# Tuning a nanobody against an ArsC family transcriptional regulator

The nanobody covers a patch of an ArsC family transcriptional regulator made up of the end of its last helix, a turn between two strands, and an acidic loop near the N-terminus in the fold. Nothing here has been made or assayed, so both the structures and the outcomes are computed.

Target sequence: MKMYGIPNCDTVRKARKFLESHDIDYEFHDFKKQGLDIDTIQTWLNKQPLDTLVNKRSTSWKQLSDEQKAALTSGSDLSVLTEMPTLIKRPVLEINASLLIGFSQAEYEELLN

Starting nanobody: QVQLVESGGGLVQAGGSLRLSCAASRRGLVLHQMAWFRQAPGKEREFVAKINFIAKKTTYGDSVKGRFTISRDNAEYLVYLQMDSLKPEDTAVYYCAARDEVGDLRRLANVDYWGQGTQVTVSS

Predicted structure:
């Protein structure tokens, strides 16, 4: 099980506290320190739609050109997601065939069933 | 793809004990949960016990609680069902089940993989 994000983000802190308080083992991937490759992003998009993965309310989204937004929406050029990982909702929790995006206590409580 | 192989079934007298084993193929997969179900003749398949590998928790059906114990080998997806104080009512085909996604494995609809089953017969 692997969690991707930025350690200082509130949703990432909540998600990590949830897993650690329940003694759940996970690996953490820091977007800023380790980067993010396009193959990983494509793997996520095979499981979840772009609108679920990308934070369109972020300052990073508002800074994109119309051409960059169109390329992301169509899937023709995803490279901006590796250049500006702050476009991606945080955290991303990868659990085999499942992908949890953002932090929802209800979604994380499903891990305990 | 996961393959499940049960073993350890047989004939035992009432009050006796039996241990079932289930081995799961792990090629390219990490399982979230494994469970035992059972089916007596003319009855629906029912939940017996499960282990959640992520949460490290066990859950039991009411009819077996306190008599059956589910456990795992720490190094492998090898799961045991220790059955103590066996009753004739425990006579059934026991099936190993697994789930690789988030969800409650107590529900038949949530089972991703089934074993072929092993017969347990408890004589009076």

Numbering is sequential along each chain and follows no antibody scheme. In the starting model, CDR2 meets the target's acidic loop (D23 to D25) and chain end (L111 to N113). CDR1 and CDR3 reach the turn around target N96 and A97, and CDR3 also touches the chain end. Each variant is compared with the parent, meaning the best design so far.

## 1. I54Q

Against the parent, the I54Q variant loses heavily on predicted affinity. In CDR2, I54 rests against target I24, whereas the glutamine variant cannot be placed reliably on the target. The likely problem is putting a polar amide where two hydrophobic side chains meet. I54 stays.

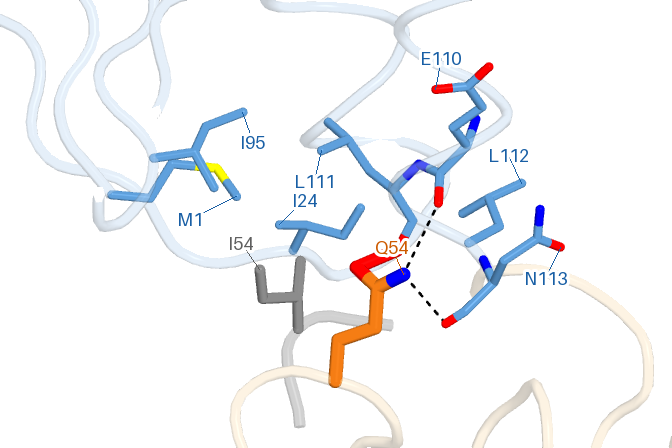
I54Q near target M1, I24, I95 and L111, with the old side chain gray, the new one orange and target residues blue. Each close-up shows one of several predicted models, with close polar atoms joined by dashes; only those that persist from model to model count as bonds in the text.

## 2. V30I and N52Y

The thing to know about V30I with N52Y is that it sharply weakens the modelled interaction. In the parent, CDR1's V30 has a backbone hydrogen bond with target N96, and CDR2's N52 bonds to the backbone of target L111 and N113. The variant has no dependable binding geometry. A bulky tyrosine may not fit where the small amide does, but the two substitutions cannot be judged separately. Neither is kept.

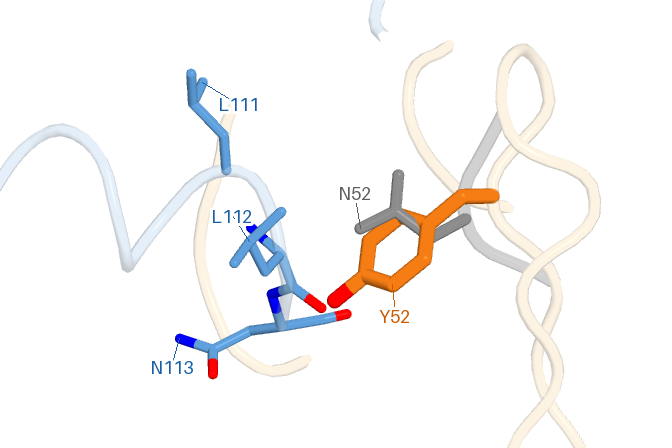
N52Y beside target L111, L112 and N113, with the variant laid onto the parent's pose.

## 3. V30S

V30S, applied to this nanobody, yields a binder predicted to be about equivalent to the parent. Serine keeps the backbone hydrogen bond with target N96, and binder V102 picks up packing against target I95 and S98. This suggests that valine's hydrophobic branches offer little net benefit at position 30. The parent is unchanged.

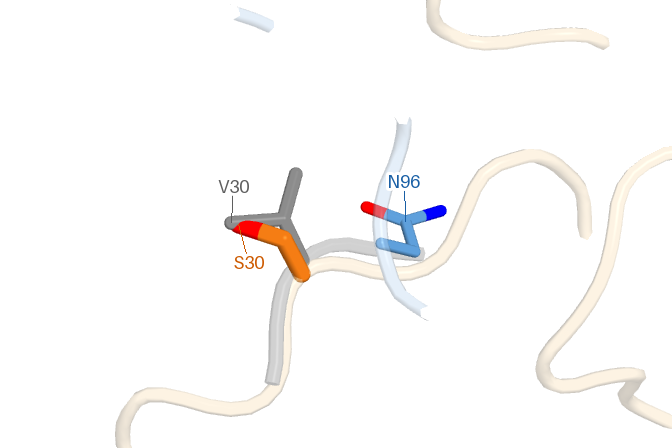
V30S next to target N96.

## 4. I54Y and V102N

The interaction made by the I54Y and V102N variant is predicted to lose strength against the parent. Tyrosine at 54 leaves target I24 and lies against M1, I95 and L111, while binder N52 adds a bond to the backbone of target L112. In CDR3, position 102 still touches target E110 but gives up its backbone hydrogen bond with S98. The new contacts apparently fail to repay the lost ones, though either substitution could be responsible. Both are dropped.

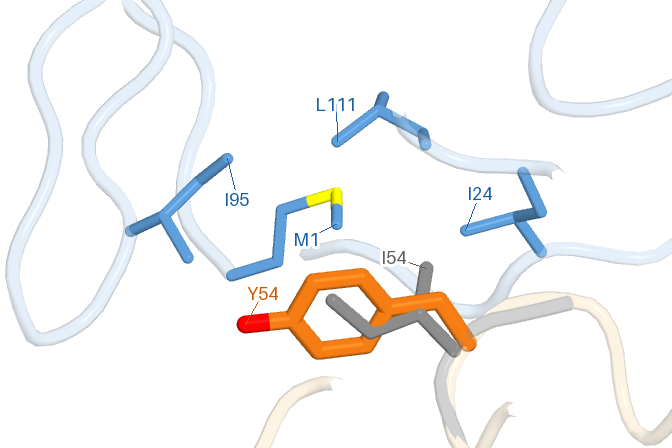
I54Y among target M1, I24, I95 and L111.

## 5. K56I

Against the parent, the K56I variant loses by a wide margin on computed affinity. K56 in CDR2 forms salt bridges with target D23 and D25 and hydrogen bonds to the D23 backbone. Isoleucine's side chain can do none of this, and no convincing complex emerges. A positive charge facing the acidic loop looks like an anchor, and the lysine remains.

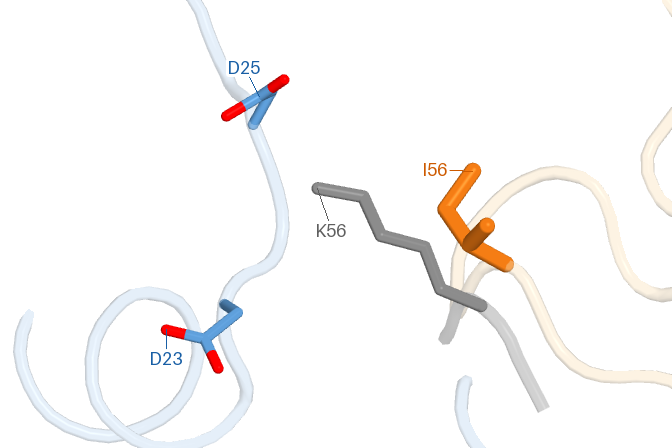
K56I opposite target D23 and D25.

## 6. L29E and H32N

The thing to know about L29E with H32N is that it strengthens the predicted interaction. Neither original CDR1 residue holds a lasting contact with the target, and E29 doesn't either. N32, however, hydrogen bonds to target N96 and packs against it. Elsewhere, binder I54 adds contacts with target M1 and I95, and binder D100 trades its backbone bond with target N96 for a backbone-to-backbone bond with A97.

A compact amide pairing with the turn is the tempting explanation, but the substitutions come together and share the credit. This variant becomes the parent.

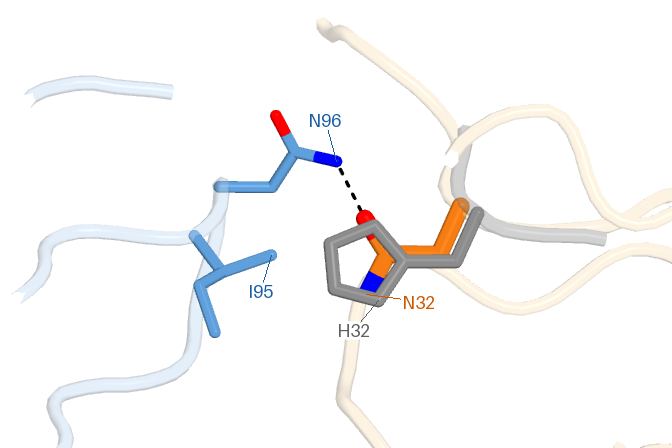
H32N beside target I95 and N96.

## 7. V30G

V30G, applied to the new parent, yields a tighter binder in the model. The backbone hydrogen bond with target N96 survives, while binder positions 30 and 32 both stop packing against that residue. The contacts don't explain the gain, although glycine may let CDR1 adopt a more comfortable backbone conformation. G30 is carried forward.

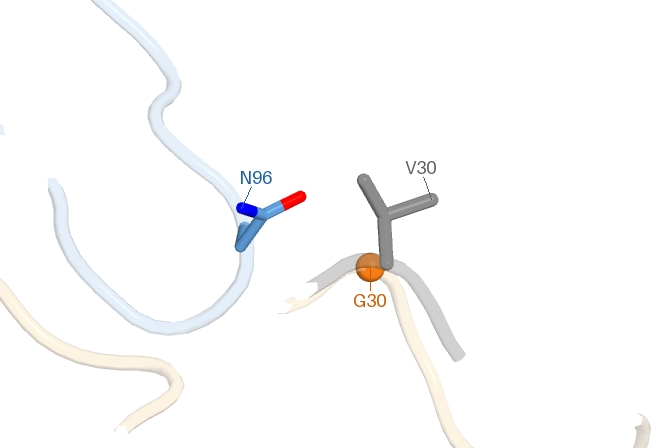
V30G alongside target N96.

## 8. D100V

The interaction made by the D100V variant is expected to keep roughly the parent's strength. At this CDR3 position, both residues pack against target A97 and make a backbone-to-backbone hydrogen bond with it. That bond needs no particular side chain, which may be why such a different residue is tolerated. The parent keeps D100.

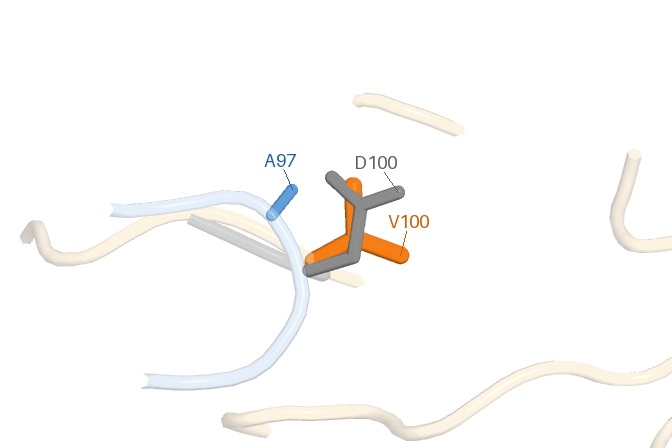
D100V next to target A97.

## 9. N32Y

Against the parent, the N32Y variant loses on predicted affinity. Tyrosine gives up the hydrogen bond to target N96 and reaches the helix, bonding to the backbone of E110 and L111 and leaning on L111. Binder D100 also loses its packing against target A97. Holding the turn seems to be worth more here than reaching the helix, and N32 stays.

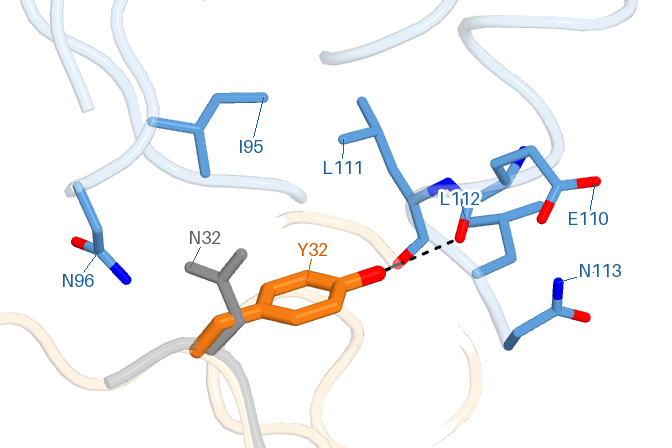
N32Y with target I95, N96 and E110 through N113.

## 10. A55I

The thing to know about A55I is that it greatly weakens the computed interaction. A55 in CDR2 sits against target L112, and isoleucine keeps that contact while adding I24. However, binder K56 loses its bond to the target D23 backbone and its salt bridge with D25, and binder D100 loses its backbone pairing with target A97. The extra bulk probably shifts the nanobody enough to disturb these polar contacts. Alanine is retained.

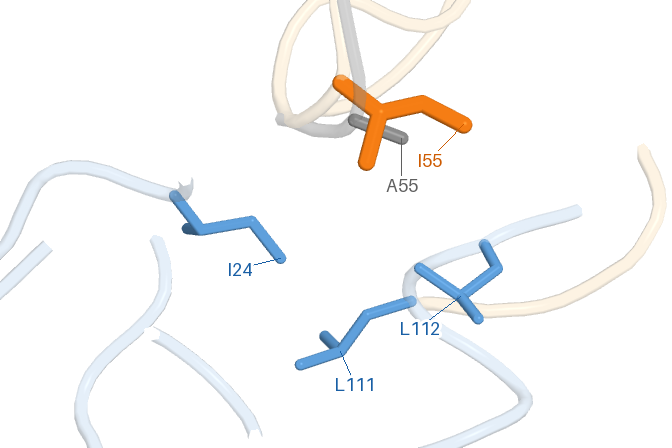
A55I near target I24, L111 and L112.

## 11. N52S and A55P

N52S and A55P, applied together, yield a binder predicted to be far looser. The parent uses N52 to bond to the backbone of target L111 and N113, and A55 to touch L112. The variant's placement is too uncertain to read contacts from. Serine may be too short to bridge those backbone groups, proline may distort CDR2, or both. The pair is discarded.

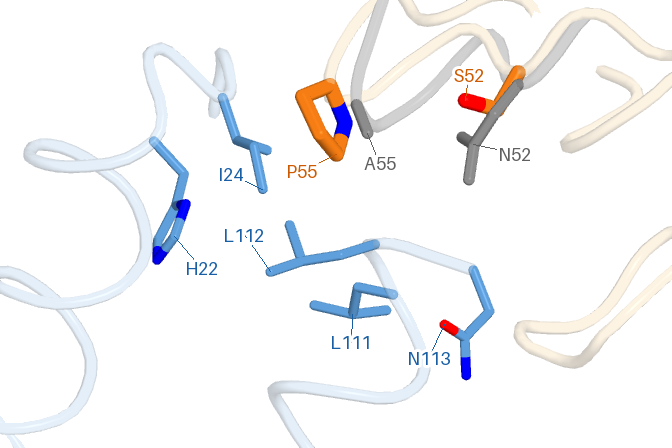
N52S and A55P near target I24 and L111 through N113, with the variant laid onto the parent's pose.

## 12. D100N

The interaction made by the D100N variant gains predicted strength over the parent. Like aspartate, asparagine packs against target A97 and pairs with its backbone, so the contacts offer no explanation. Removing a negative charge near an acidic target could help, but valine removes it too and only ties. Perhaps the position prefers a residue that is both neutral and polar. N100 joins the parent.

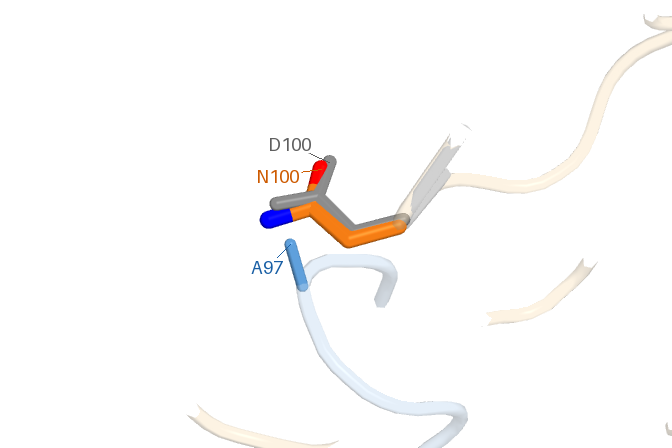
D100N beside target A97.

## 13. E29Y and D104I

Against the parent, the E29Y and D104I variant loses badly on modelled affinity. E29 only grazes target N96 and A97, whereas tyrosine packs against both and against K47. In CDR3, position 104 touches target N113 before and after. Binder G30 regains a backbone bond with target N96 that the current parent lacks, and binder I54 adds target L111, but binder N52 loses its bond to the N113 backbone.

A poorer grip on the chain end may outweigh the added packing, though neither substitution can be singled out. Both are left behind.

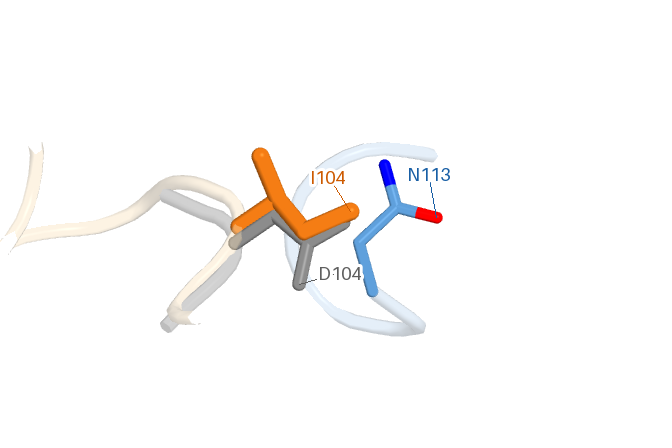
D104I next to target N113.

## 14. G30A

The thing to know about G30A is that it is predicted to weaken the interaction. Glycine and alanine both just brush target N96, so no contact change accounts for the loss. Since glycine also beats valine, and serine merely matches valine in an earlier parent, the loop plausibly benefits from having no side chain here. G30 stays.

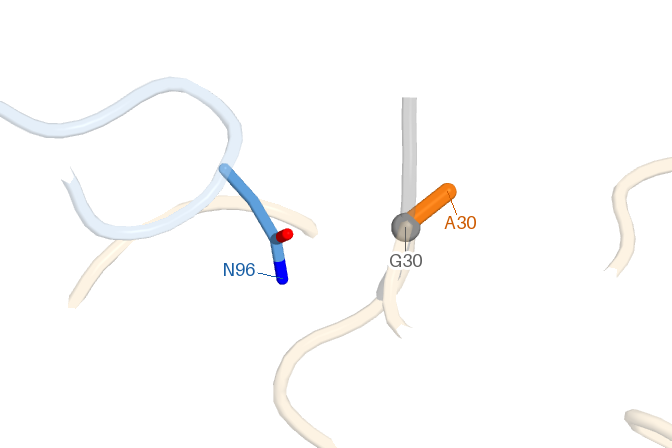
G30A near target N96.

## 15. G30D and N32Y

G30D and N32Y, applied to this parent, yield a much looser binder by prediction. D30 makes a backbone hydrogen bond with target N96, which glycine hardly reaches. Y32 again abandons N96 for the backbone of target E110 and L111 and packing against L111. N32Y is already unfavorable alone in an earlier parent, and losing glycine may add to the cost. Neither is adopted.

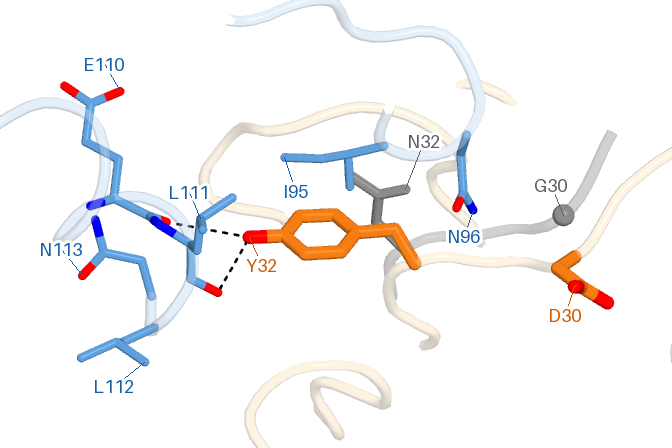
G30D and N32Y with target I95, N96 and E110 through N113.

## 16. N32L and K50T

The interaction made by the N32L and K50T variant loses a great deal of computed strength against the parent. L32 packs against target I95 and N96, but its side chain cannot hydrogen bond. In CDR2, K50 bonds to the backbone of target N113, while the shorter threonine makes no consistent contact.

Binder Q33 also loses its bond to the target N113 backbone, I54 its contact with target I95, and N100 its pairing with target A97. A new backbone bond from G30 to target N96 and packing of N52 against target N113 do not make up for this. Polar contacts suffer at both the turn and the chain end, so either substitution may matter. The parent stands.

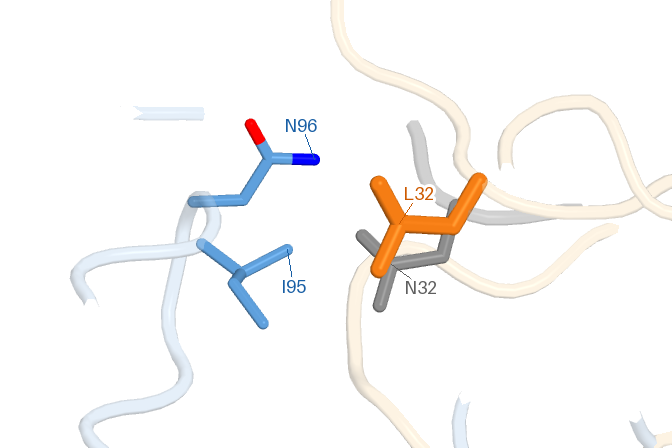
N32L beside target I95 and N96.

## What this target wants from a binder

The best design carries L29E, V30G, H32N and D100N. It has a confidently modelled interface and is predicted to bind far better than the starting nanobody.

Final nanobody: QVQLVESGGGLVQAGGSLRLSCAASRRGEGLNQMAWFRQAPGKEREFVAKINFIAKKTTYGDSVKGRFTISRDNAEYLVYLQMDSLKPEDTAVYYCAARNEVGDLRRLANVDYWGQGTQVTVSS

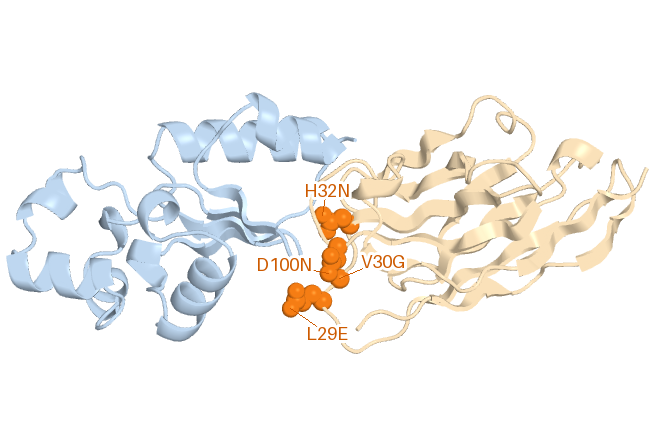
The final complex, with the target pale blue, the binder pale orange and the side chains that differ from the start as orange spheres.

The predictions favor keeping CDR2 as it is. Binder K56 supplies a positive charge for target D23 and D25, I54 gives an aliphatic surface to target M1, I24 and I95, and A55 stays small against target L112. Binder K50 and N52, with Q33 from CDR1, hydrogen bond to the backbone at the target's chain end, although the evidence for keeping K50 and N52 comes only from paired substitutions.

At the target's N96 and A97 turn, the predictions favor a binder with glycine at 30, a small hydrogen-bonding amide at 32 and a neutral amide at 100. Binder V102 completes the interface by packing against target I95, S98, E110 and L111, while D104 touches N113. The individual value of these two, like that of E29, is unresolved.

The models disfavor a polar amide at 54, bulk at 55, a hydrophobic replacement for K56 and tyrosine at 32. Extra packing repeatedly fails to improve predicted binding when it comes at the expense of existing hydrogen bonds or salt bridges.